# Reading a Binder's Interface with a Carrier Domain

How does a small helical protein hold a surface that is greasy in one place and charged in the next? The target is a carrier domain-containing protein from unclassified Azospirillum. Its binding site offers the nonpolar side chains of V40, I43 and L44, the small residues G56 and A59, and the aromatic rings of W34 and Y61. Close by lie acidic D35, polar S36 and H39, and basic R41 and K63. A binder has to cover the greasy parts without burying charge badly or leaving polar groups unsatisfied.

Target sequence: MAVIRQVEAAIRTALFDPDILVDEQTTAADVDGWDSLSHVRIILEIEKRLGISIDGSEASYVKTVGELVDLIGRILSRSGKVIQR

The binder is a minibinder of 92 residues.

Starting binder sequence: SNDEKDRLKKIFKFLKSMFVPEENMEVLKKSGDPELKKIADELEEIKKIDPDKISKEELEKNIEKLNKIEKKLMKNEEAKESLSFLKIFFKR

Here is the predicted structure of the unmutated complex.
């Protein structure tokens, strides 16, 4: 499963727009309707889809979808190590 | 049941956590701009709200209030320069 595709799906769900396309360089400013409220909705949707917890302070520092994907990857890596025990 | 209310609680908690960190509150309180001082007062009241003790309708109202506050902050040049959490939403 590709994390960026999961992020794209979460954005589409949170913004009610199935046609949104993102790449690693996409910023919130590039996407109509991405504001603080929808940012929170996107993060919560990602948490639901991937079964992870994303700290609001960590999410506030990401500027691109690529950075968000990297943050999610680090969280998944930590969770995978714990689960494998 | 309360699944929608639980979702609204999560939204409110997360959204509030973007606005009310002390560094943001201090920027607003120390401003000479009356609009930003008024917003600081509004956020102090929202900060006190326990989402577990209010209704679904009150949660919705306060989420909308935070959304409206953000729109005011995005139109205020001092806020845009001083509140780092807003920078991710700037066009350009």
């Amino acid at each position: 499963m590709a994390v960026i595709r999961q992020v794209e799906a979460a954005i589409r769900t949170a913004l009610f727009d199935p046609d949104i396309l993102v790449d690693e360089q996409t910023t919130a400013a590039d996407v109509d309707g991405w504001d603080s409220l929808s940012h929170v909705r996107i993060i919560l949707e990602i948490e639901k889809r991937l079964g992870i917890s994303i700290d609001g302070s960590e999410a506030s520092y990401v500027k691109t979808v690529g950075e968000l994907v990297d943050l999610i990857g680090r969280i998944l890596s930590r969770s995978g190590k714990v689960i494998q025990r | 049941s309360n699944d929608e209310k639980d979702r609204l609680k999560k939204i409110f908690k997360f959204l509030k956590s973007m606005f009310v960190p002390e560094e943001n509150m201090e920027v607003l309180k120390k401003s000479g701009d009356p609009e930003l001082k008024k917003i600081a007062d509004e956020l102090e009241e929202i900060k006190k709200i326990d989402p577990d003790k209010i209704s679904k309708e009150e949660l919705e109202k306060n989420i909308e209030k935070l959304n409206k506050i953000e729109k005011k902050l995005m139109k205020n040049e001092e806020a845009k320069e001083s509140l780092s959490f807003l920078k991710i939403f700037f066009k350009r």

Every structure and every binding outcome here comes from computation; none has been measured in an experiment. Each design is compared with the reference, meaning the best design so far, which at first is the starting binder.

## The C-terminal loop and the S36 contact

How does F90T alter the way the binder recognises the target? Recognition is predicted to improve, so T90 enters the reference. Position 90 lies in the loop after helix 6, and both F90 and T90 only graze the target's A29. The contacts therefore don't explain the gain. T is smaller and more polar than F, which may suit a spot with so little to cover.

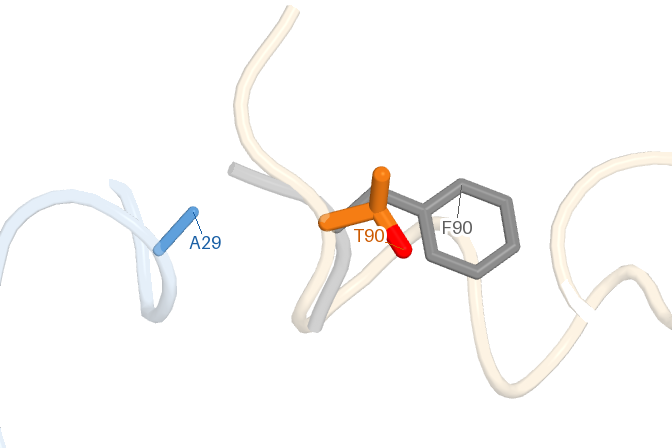
Close-up of F90T near the target's A29, with the old side chain in gray, the new one in orange and the target's residues in blue. Here and below, any dashes link polar atoms that lie close in one sampled model; the text goes by what most predictions agree on, which may be fewer bonds.

How would E70N plus F85I change the interaction with the target? The model expects them to weaken it greatly, and the reference stands. On helix 4, E70 hydrogen-bonds to S36 but sits near D35, which is also negative. N70 removes that like charge and keeps a hydrogen bond to S36, yet loses the bond to S36's backbone. On helix 6, I85 gains a contact with S60, while the binder's I63 lets go of L37. The swaps come together, so neither can be blamed alone.

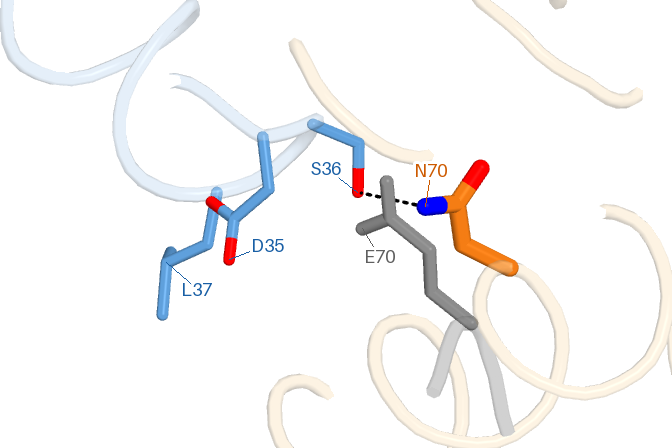
Close-up of E70N with the target's D35, S36 and L37.

What happens to affinity for the target when L15Y and R92Q are introduced into the binder? Predicted affinity falls, and both swaps are dropped. On helix 1, Y15 still covers the target's S36, L37 and V40, as L15 does. In the end loop, neither R92 nor Q92 holds a steady contact. The contact pattern doesn't account for the loss, though Y's bulk and polar hydroxyl may suit this greasy spot less well than L.

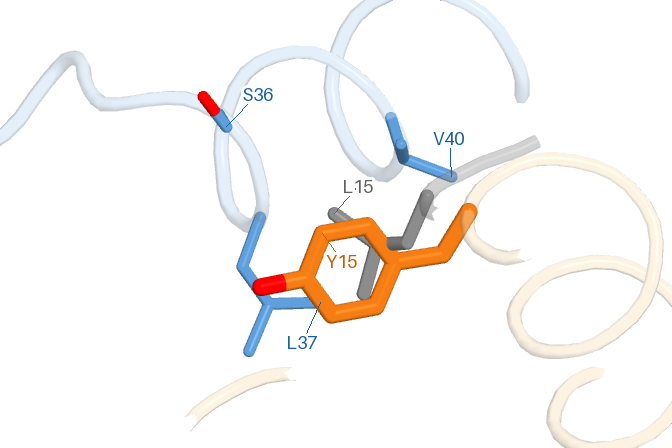
Close-up of L15Y with the target's S36, L37 and V40.

In the computational model, does E70K tighten or loosen the complex with the target? It loosens the complex severely, and E70 stays in the reference. This swap stands alone, so the predicted loss belongs to it. K is positive and might be expected to welcome D35, but the model can't place K70 reliably, so its contacts explain little. Opposite charge alone evidently isn't enough here.

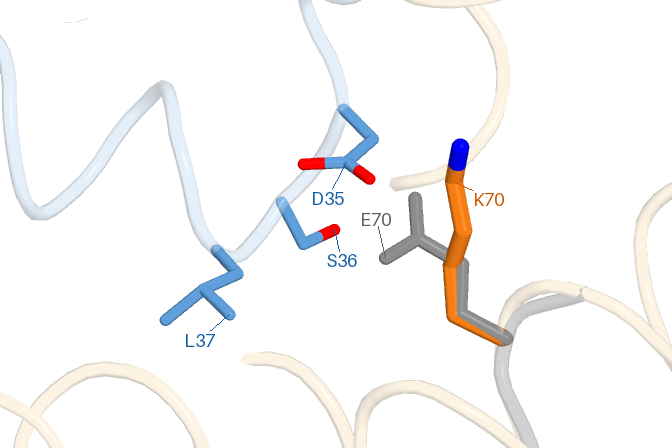
Close-up of E70K, laid onto the earlier design's pose, with the target's D35, S36 and L37.

## The V40 and G56 pocket

Rate F14R plus E70N as a modification to the binder's binding. Harmful, most likely, and by a wide margin in the model; the reference is unchanged. F14, on helix 1, fills a pocket lined by the target's V40, I43, G56 and A59. R14 keeps only V40 from that group, though it adds a salt bridge with E47 and a hydrogen bond to I54's backbone. N70 still touches S36 but no longer hydrogen-bonds to it. A charged side chain probably fills a greasy pocket poorly, but the paired swap clouds the verdict.

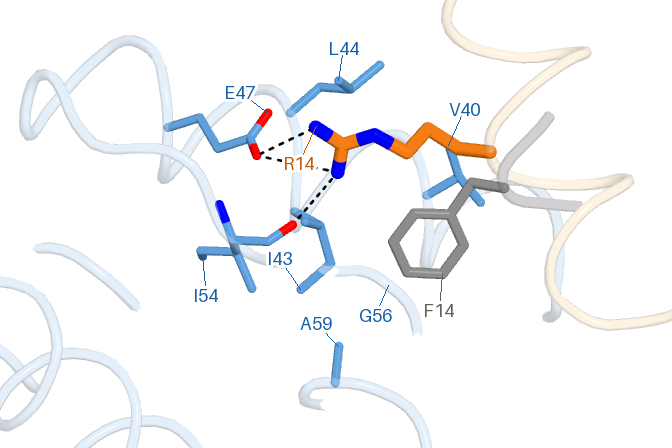
Close-up of F14R with the target's V40, I43, L44, E47, I54, G56 and A59.

Identify the impact of F14Y plus E70Q on the binding strength of this binder. Predicted binding strength decreases, and neither swap is kept. Y14 stays against V40, I43 and G56 and hydrogen-bonds to I54's backbone, but it gives up A59. Q70 touches S36 without the hydrogen bonds that E70 makes. Elsewhere, M18 loses S36 and I63 loses L37, while I88 gains H39. Polar atoms added at one site and bonds lost at another may both matter; the pair can't separate them.

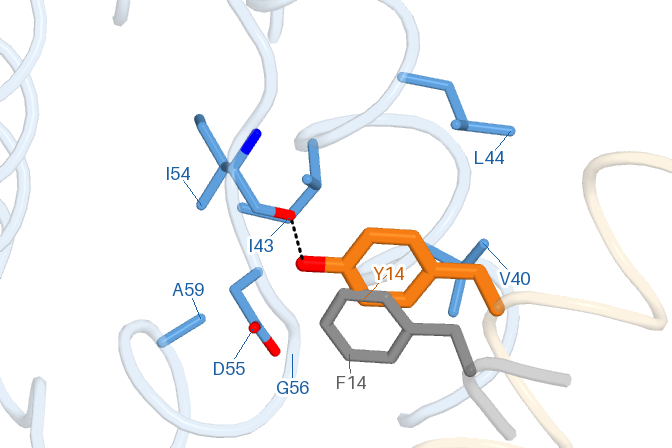
Close-up of F14Y with the target's V40, I43, L44, I54, D55, G56 and A59.

## The A28 to H39 patch

How does K10F plus F89L alter the way the binder recognises the target? Recognition is predicted to worsen sharply, so the reference keeps K10 and F89. On helix 1, F10 covers more than K10 did, adding V40 and E47 to L44. On helix 6, F89 spreads over the target's A28, W34, D35, S36 and H39, whereas L89 keeps only D35. The lost aromatic coverage is a plausible cause, but this design doesn't isolate it.

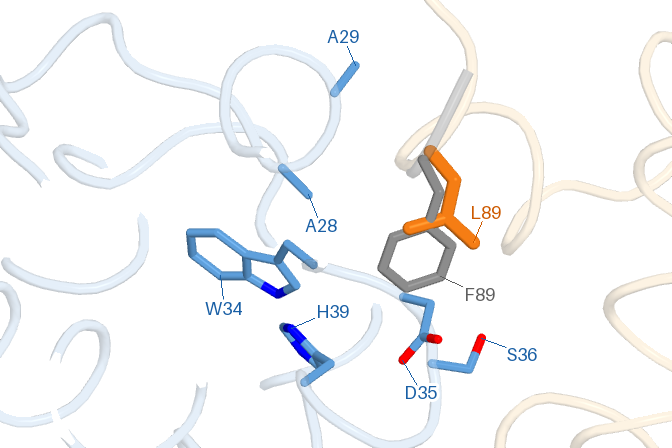
Close-up of F89L with the target's A28, A29, W34, D35, S36 and H39.

How would L15M plus F89I change the interaction with the target? It would weaken it greatly, according to the model, and the reference holds. M15 keeps L37 and V40 but leaves S36. I89, like L89, keeps only D35 from F89's broad patch. I11 also loses V40 and M18 loses S36, while I88 gains H39. A smaller, nonaromatic side chain probably covers this patch poorly, though L15M may share the blame.

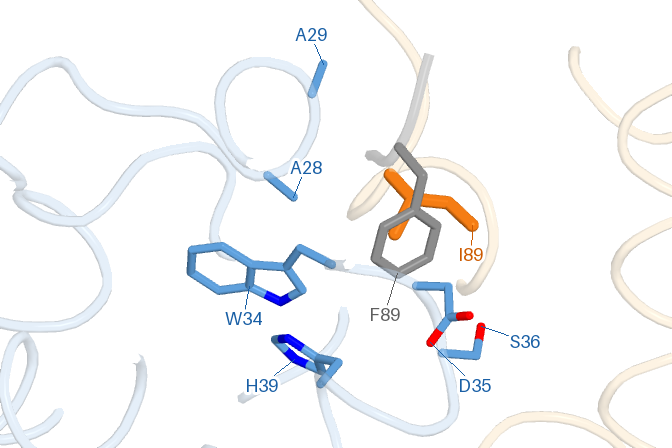
Close-up of F89I with the target's A28, A29, W34, D35, S36 and H39.

## The G56 to Y61 stretch

What happens to affinity for the target when S17V and R92N are introduced into the binder? Predicted affinity rises, and both swaps join F90T in the reference. On helix 1, S17 lightly brushes S60, while V17 brushes G56, S57 and S60. F19 also gains a contact with S36. N92, like R92, has no steady contact in this design. V's nonpolar surface may help beside these small residues, but the gain belongs to the pair.

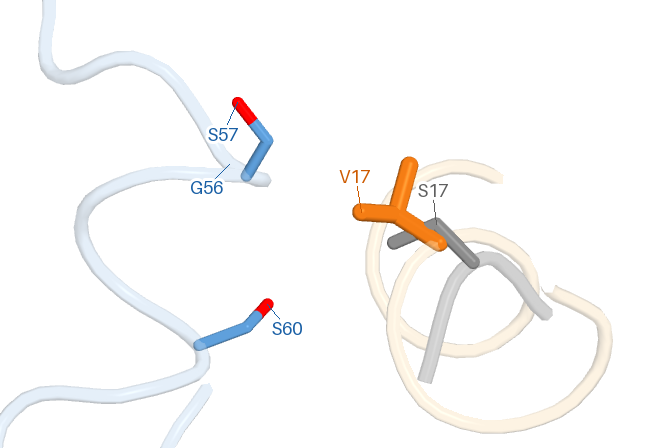
Close-up of S17V with the target's G56, S57 and S60.

In the computational model, does I88M tighten or loosen the complex with the target? Neither, to any clear degree; the modelled complex scarcely changes, and I88 stays. On helix 6, I88 rests against S60 and Y61. M88 keeps S60 and trades Y61 for H39, while N67 loses its hydrogen bond to D35. Both side chains are nonpolar, which may be why one can stand in for the other.

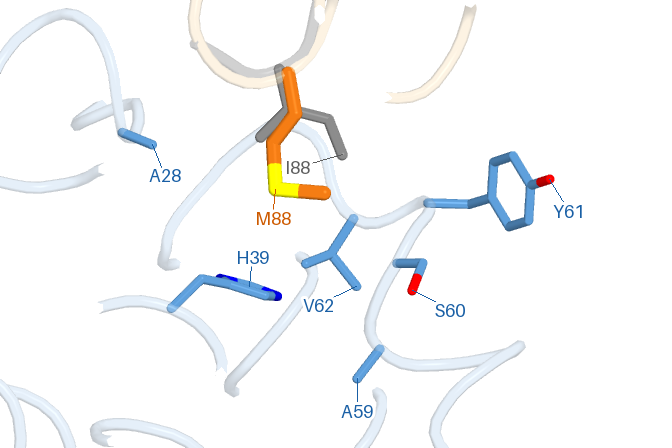
Close-up of I88M with the target's A28, H39, A59, S60, Y61 and V62.

## Helix 4, its neighbours and the D35 side

Rate E23A plus E70Q as a modification to the binder's binding. Harmful, most likely, in the model's view; the reference doesn't move. Position 23, on helix 2, has no steady target contact before or after. Q70 again touches S36 but makes none of E70's hydrogen bonds, and N67 loses its bond to D35. V17 gains G56, evidently without making up the difference. Lost polar bonding is a reasonable suspect, not a proven one.

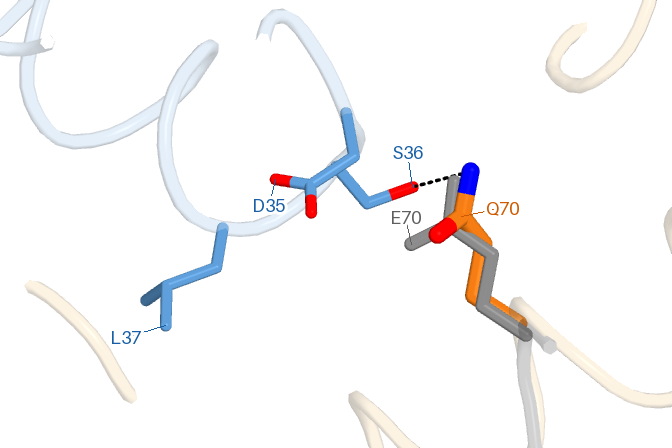
Close-up of E70Q with the target's D35, S36 and L37.

Identify the impact of F89L on the binding strength of this binder. Predicted binding strength decreases, and F89 remains. Here the swap is alone, so the loss is its own. L89 again keeps D35 but gives up A28, W34, S36 and H39. S84 gains Y61, and N67 loses its bond to D35. L is nonpolar too, so what the patch seems to miss is the broad aromatic ring.

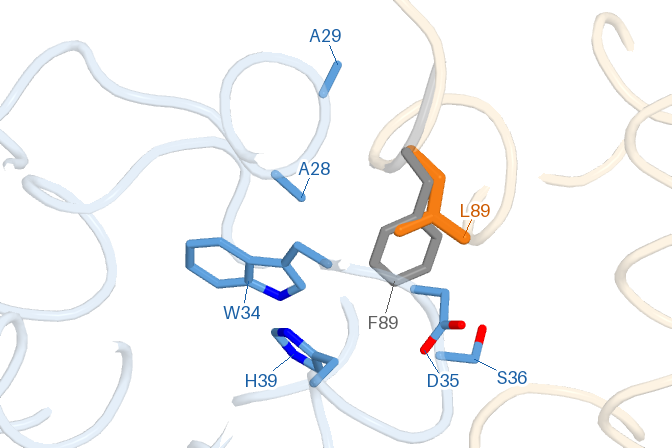
Close-up of F89L, made alone, with the target's A28, A29, W34, D35, S36 and H39.

How does E23V plus N67V alter the way the binder recognises the target? Recognition is predicted to worsen sharply, and the reference stays put. Position 23 still touches nothing steadily. On helix 4, N67 hydrogen-bonds to D35; V67 can't, and rests on L37 instead. F14 also loses A59 and F19 loses S36, despite new contacts from K87 and I88. Setting a nonpolar side chain beside an acid may hurt, but the swaps aren't separated.

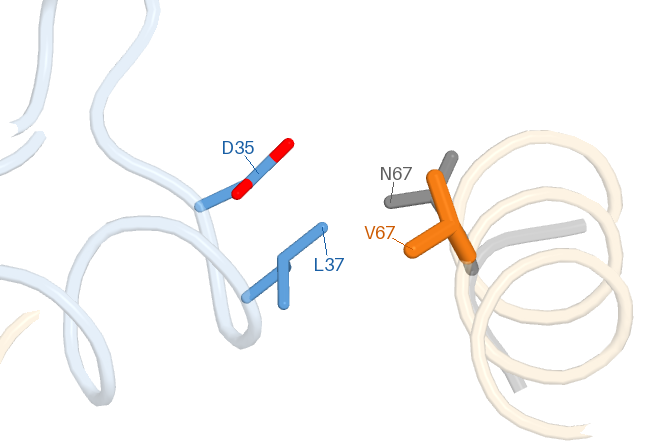
Close-up of N67V with the target's D35 and L37.

How would E23R change the interaction with the target? It likely wouldn't change it much, the model suggests, and E23 is retained. Neither E23 nor R23 holds a steady contact with the target. Reversing the charge here has little effect, probably because the position lies outside the working interface.

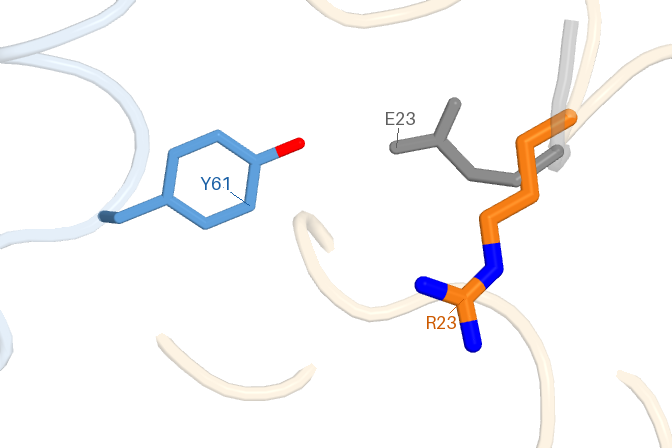
Close-up of E23R with the target's Y61.

## The end of helix 1, helix 6 and the tail

What happens to affinity for the target when M18P and K91Y are introduced into the binder? Predicted affinity falls steeply, and both are discarded. On helix 1, M18 covers S36 and H39; P18 holds nothing steadily. In the end loop, Y91 only grazes A29, which K91 covers more firmly. F19 loses S36, I63 loses L37 and N67 loses D35. P tends to disrupt helices, so M18P is the likelier culprit, though unproven.

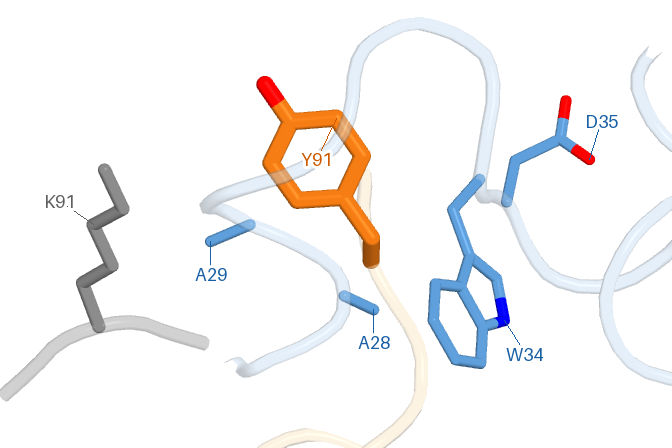
Close-up of K91Y, with the old binder laid onto the new pose, and the target's A28, A29, W34 and D35.

In the computational model, does E70S plus I88V tighten or loosen the complex with the target? It tightens the complex, and both swaps enter the reference. S70 keeps a hydrogen bond to S36 while removing the negative charge near D35. V88 keeps Y61 and exchanges S60 for V62. F85 gains Y61, and N67 trades its bond with D35 for a contact with L37. A short polar side chain at 70 may suit this spot, but the credit is shared.

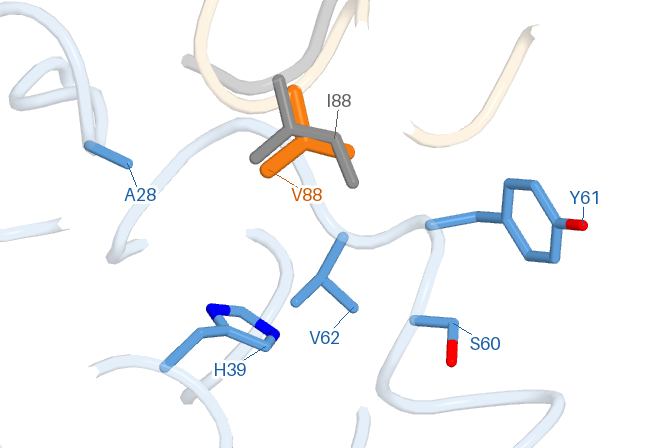
Close-up of I88V with the target's A28, H39, S60, Y61 and V62.

Rate M18Q plus N67E as a modification to the binder's binding. Harmful, most likely, and heavily so in the model; the reference is kept. Q18 merely brushes S36, V40 and S60, where M18 sits firmly on S36 and H39. E67 still touches L37 but brings a negative charge close to D35. F19 loses S36, and N92 loses its hydrogen bond to K63. Like charges repel, which may contribute alongside the weaker contact at 18.

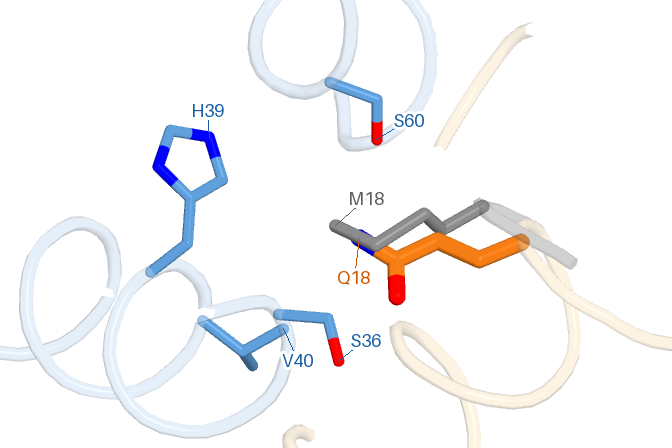
Close-up of M18Q with the target's S36, H39, V40 and S60.

Identify the impact of F19N on the binding strength of this binder. Predicted binding strength decreases greatly, so F19 stays. This swap is alone. F19, near the end of helix 1, rests on S36, and N19 has no steady contact. L15 moves onto S36 and K71 forms a salt bridge with D35, but F85 loses Y61, and K87 and N92 lose their hydrogen bonds to K63. The small, polar N probably can't replace F's nonpolar bulk.

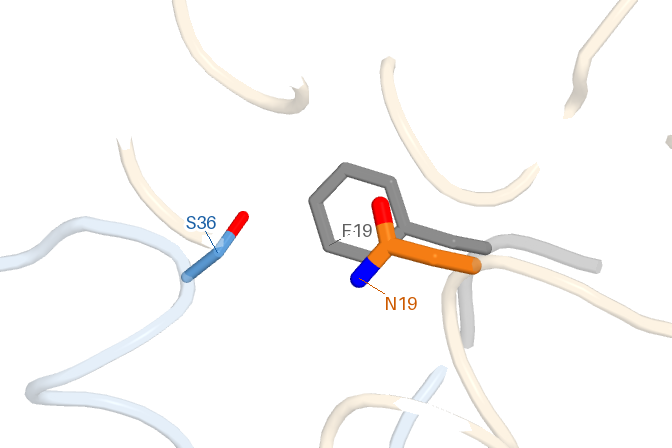
Close-up of F19N with the target's S36.

How does K91P alter the way the binder recognises the target? Recognition is predicted to stay about the same, and K91 remains. Both K91 and P91 rest on A29. The position lies in a loop, where P is easier to accommodate than in a helix, and the contact evidently doesn't need K's charge.

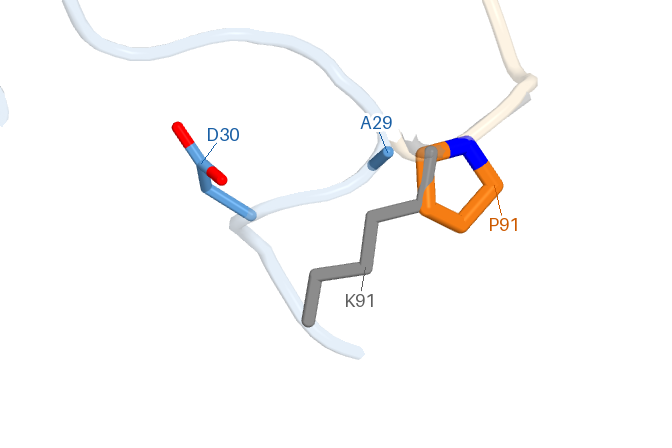
Close-up of K91P with the target's A29 and D30.

## The assembled interface

The best design carries F90T, S17V, R92N, E70S and I88V, and it is predicted to bind far better than the starting binder.

Best binder sequence: SNDEKDRLKKIFKFLKVMFVPEENMEVLKKSGDPELKKIADELEEIKKIDPDKISKEELEKNIEKLNKISKKLMKNEEAKESLSFLKVFTKN

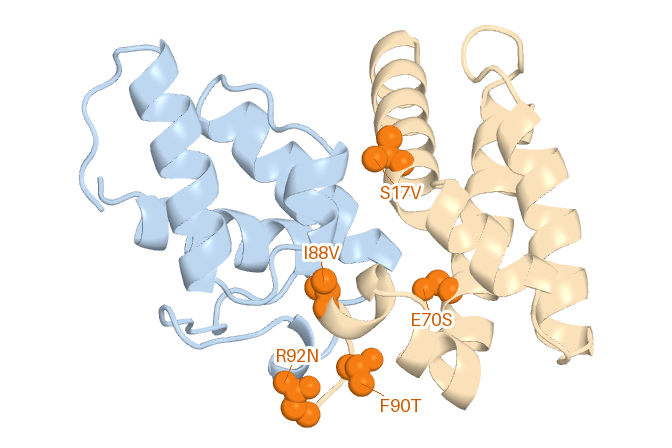
The whole complex, with the target in pale blue, the binder in pale orange and the side chains that differ from the start as orange spheres.

## What this target wants from a binder

The predictions favor a greasy helix 1. F14 fills the pocket of V40, I43, G56 and A59, and the designs that put R or Y there lose ground, though always with a partner swap. L15 and M18 look best left nonpolar, with the same caution. F19 has firmer support, since F19N fails alone. V17 is a promising fit beside G56 and S57.

On helix 6, position 89 wants an aromatic side chain: L is worse even alone. Position 88 accepts compact or flexible nonpolar side chains over Y61 and its neighbours.

Helix 4 needs a lighter touch near D35 and S36. At position 70, S appears in an improved design, whereas K fails alone and N and Q appear only in weaker pairs. Removing E's charge is therefore not enough by itself. At 67, N is the safer choice over V or E, on paired evidence.

Positions 23 and 91 tolerate some change, so effort there promises little. Best avoided are charge in the greasy pocket, P within helix 1, and small or polar replacements for the aromatic anchors.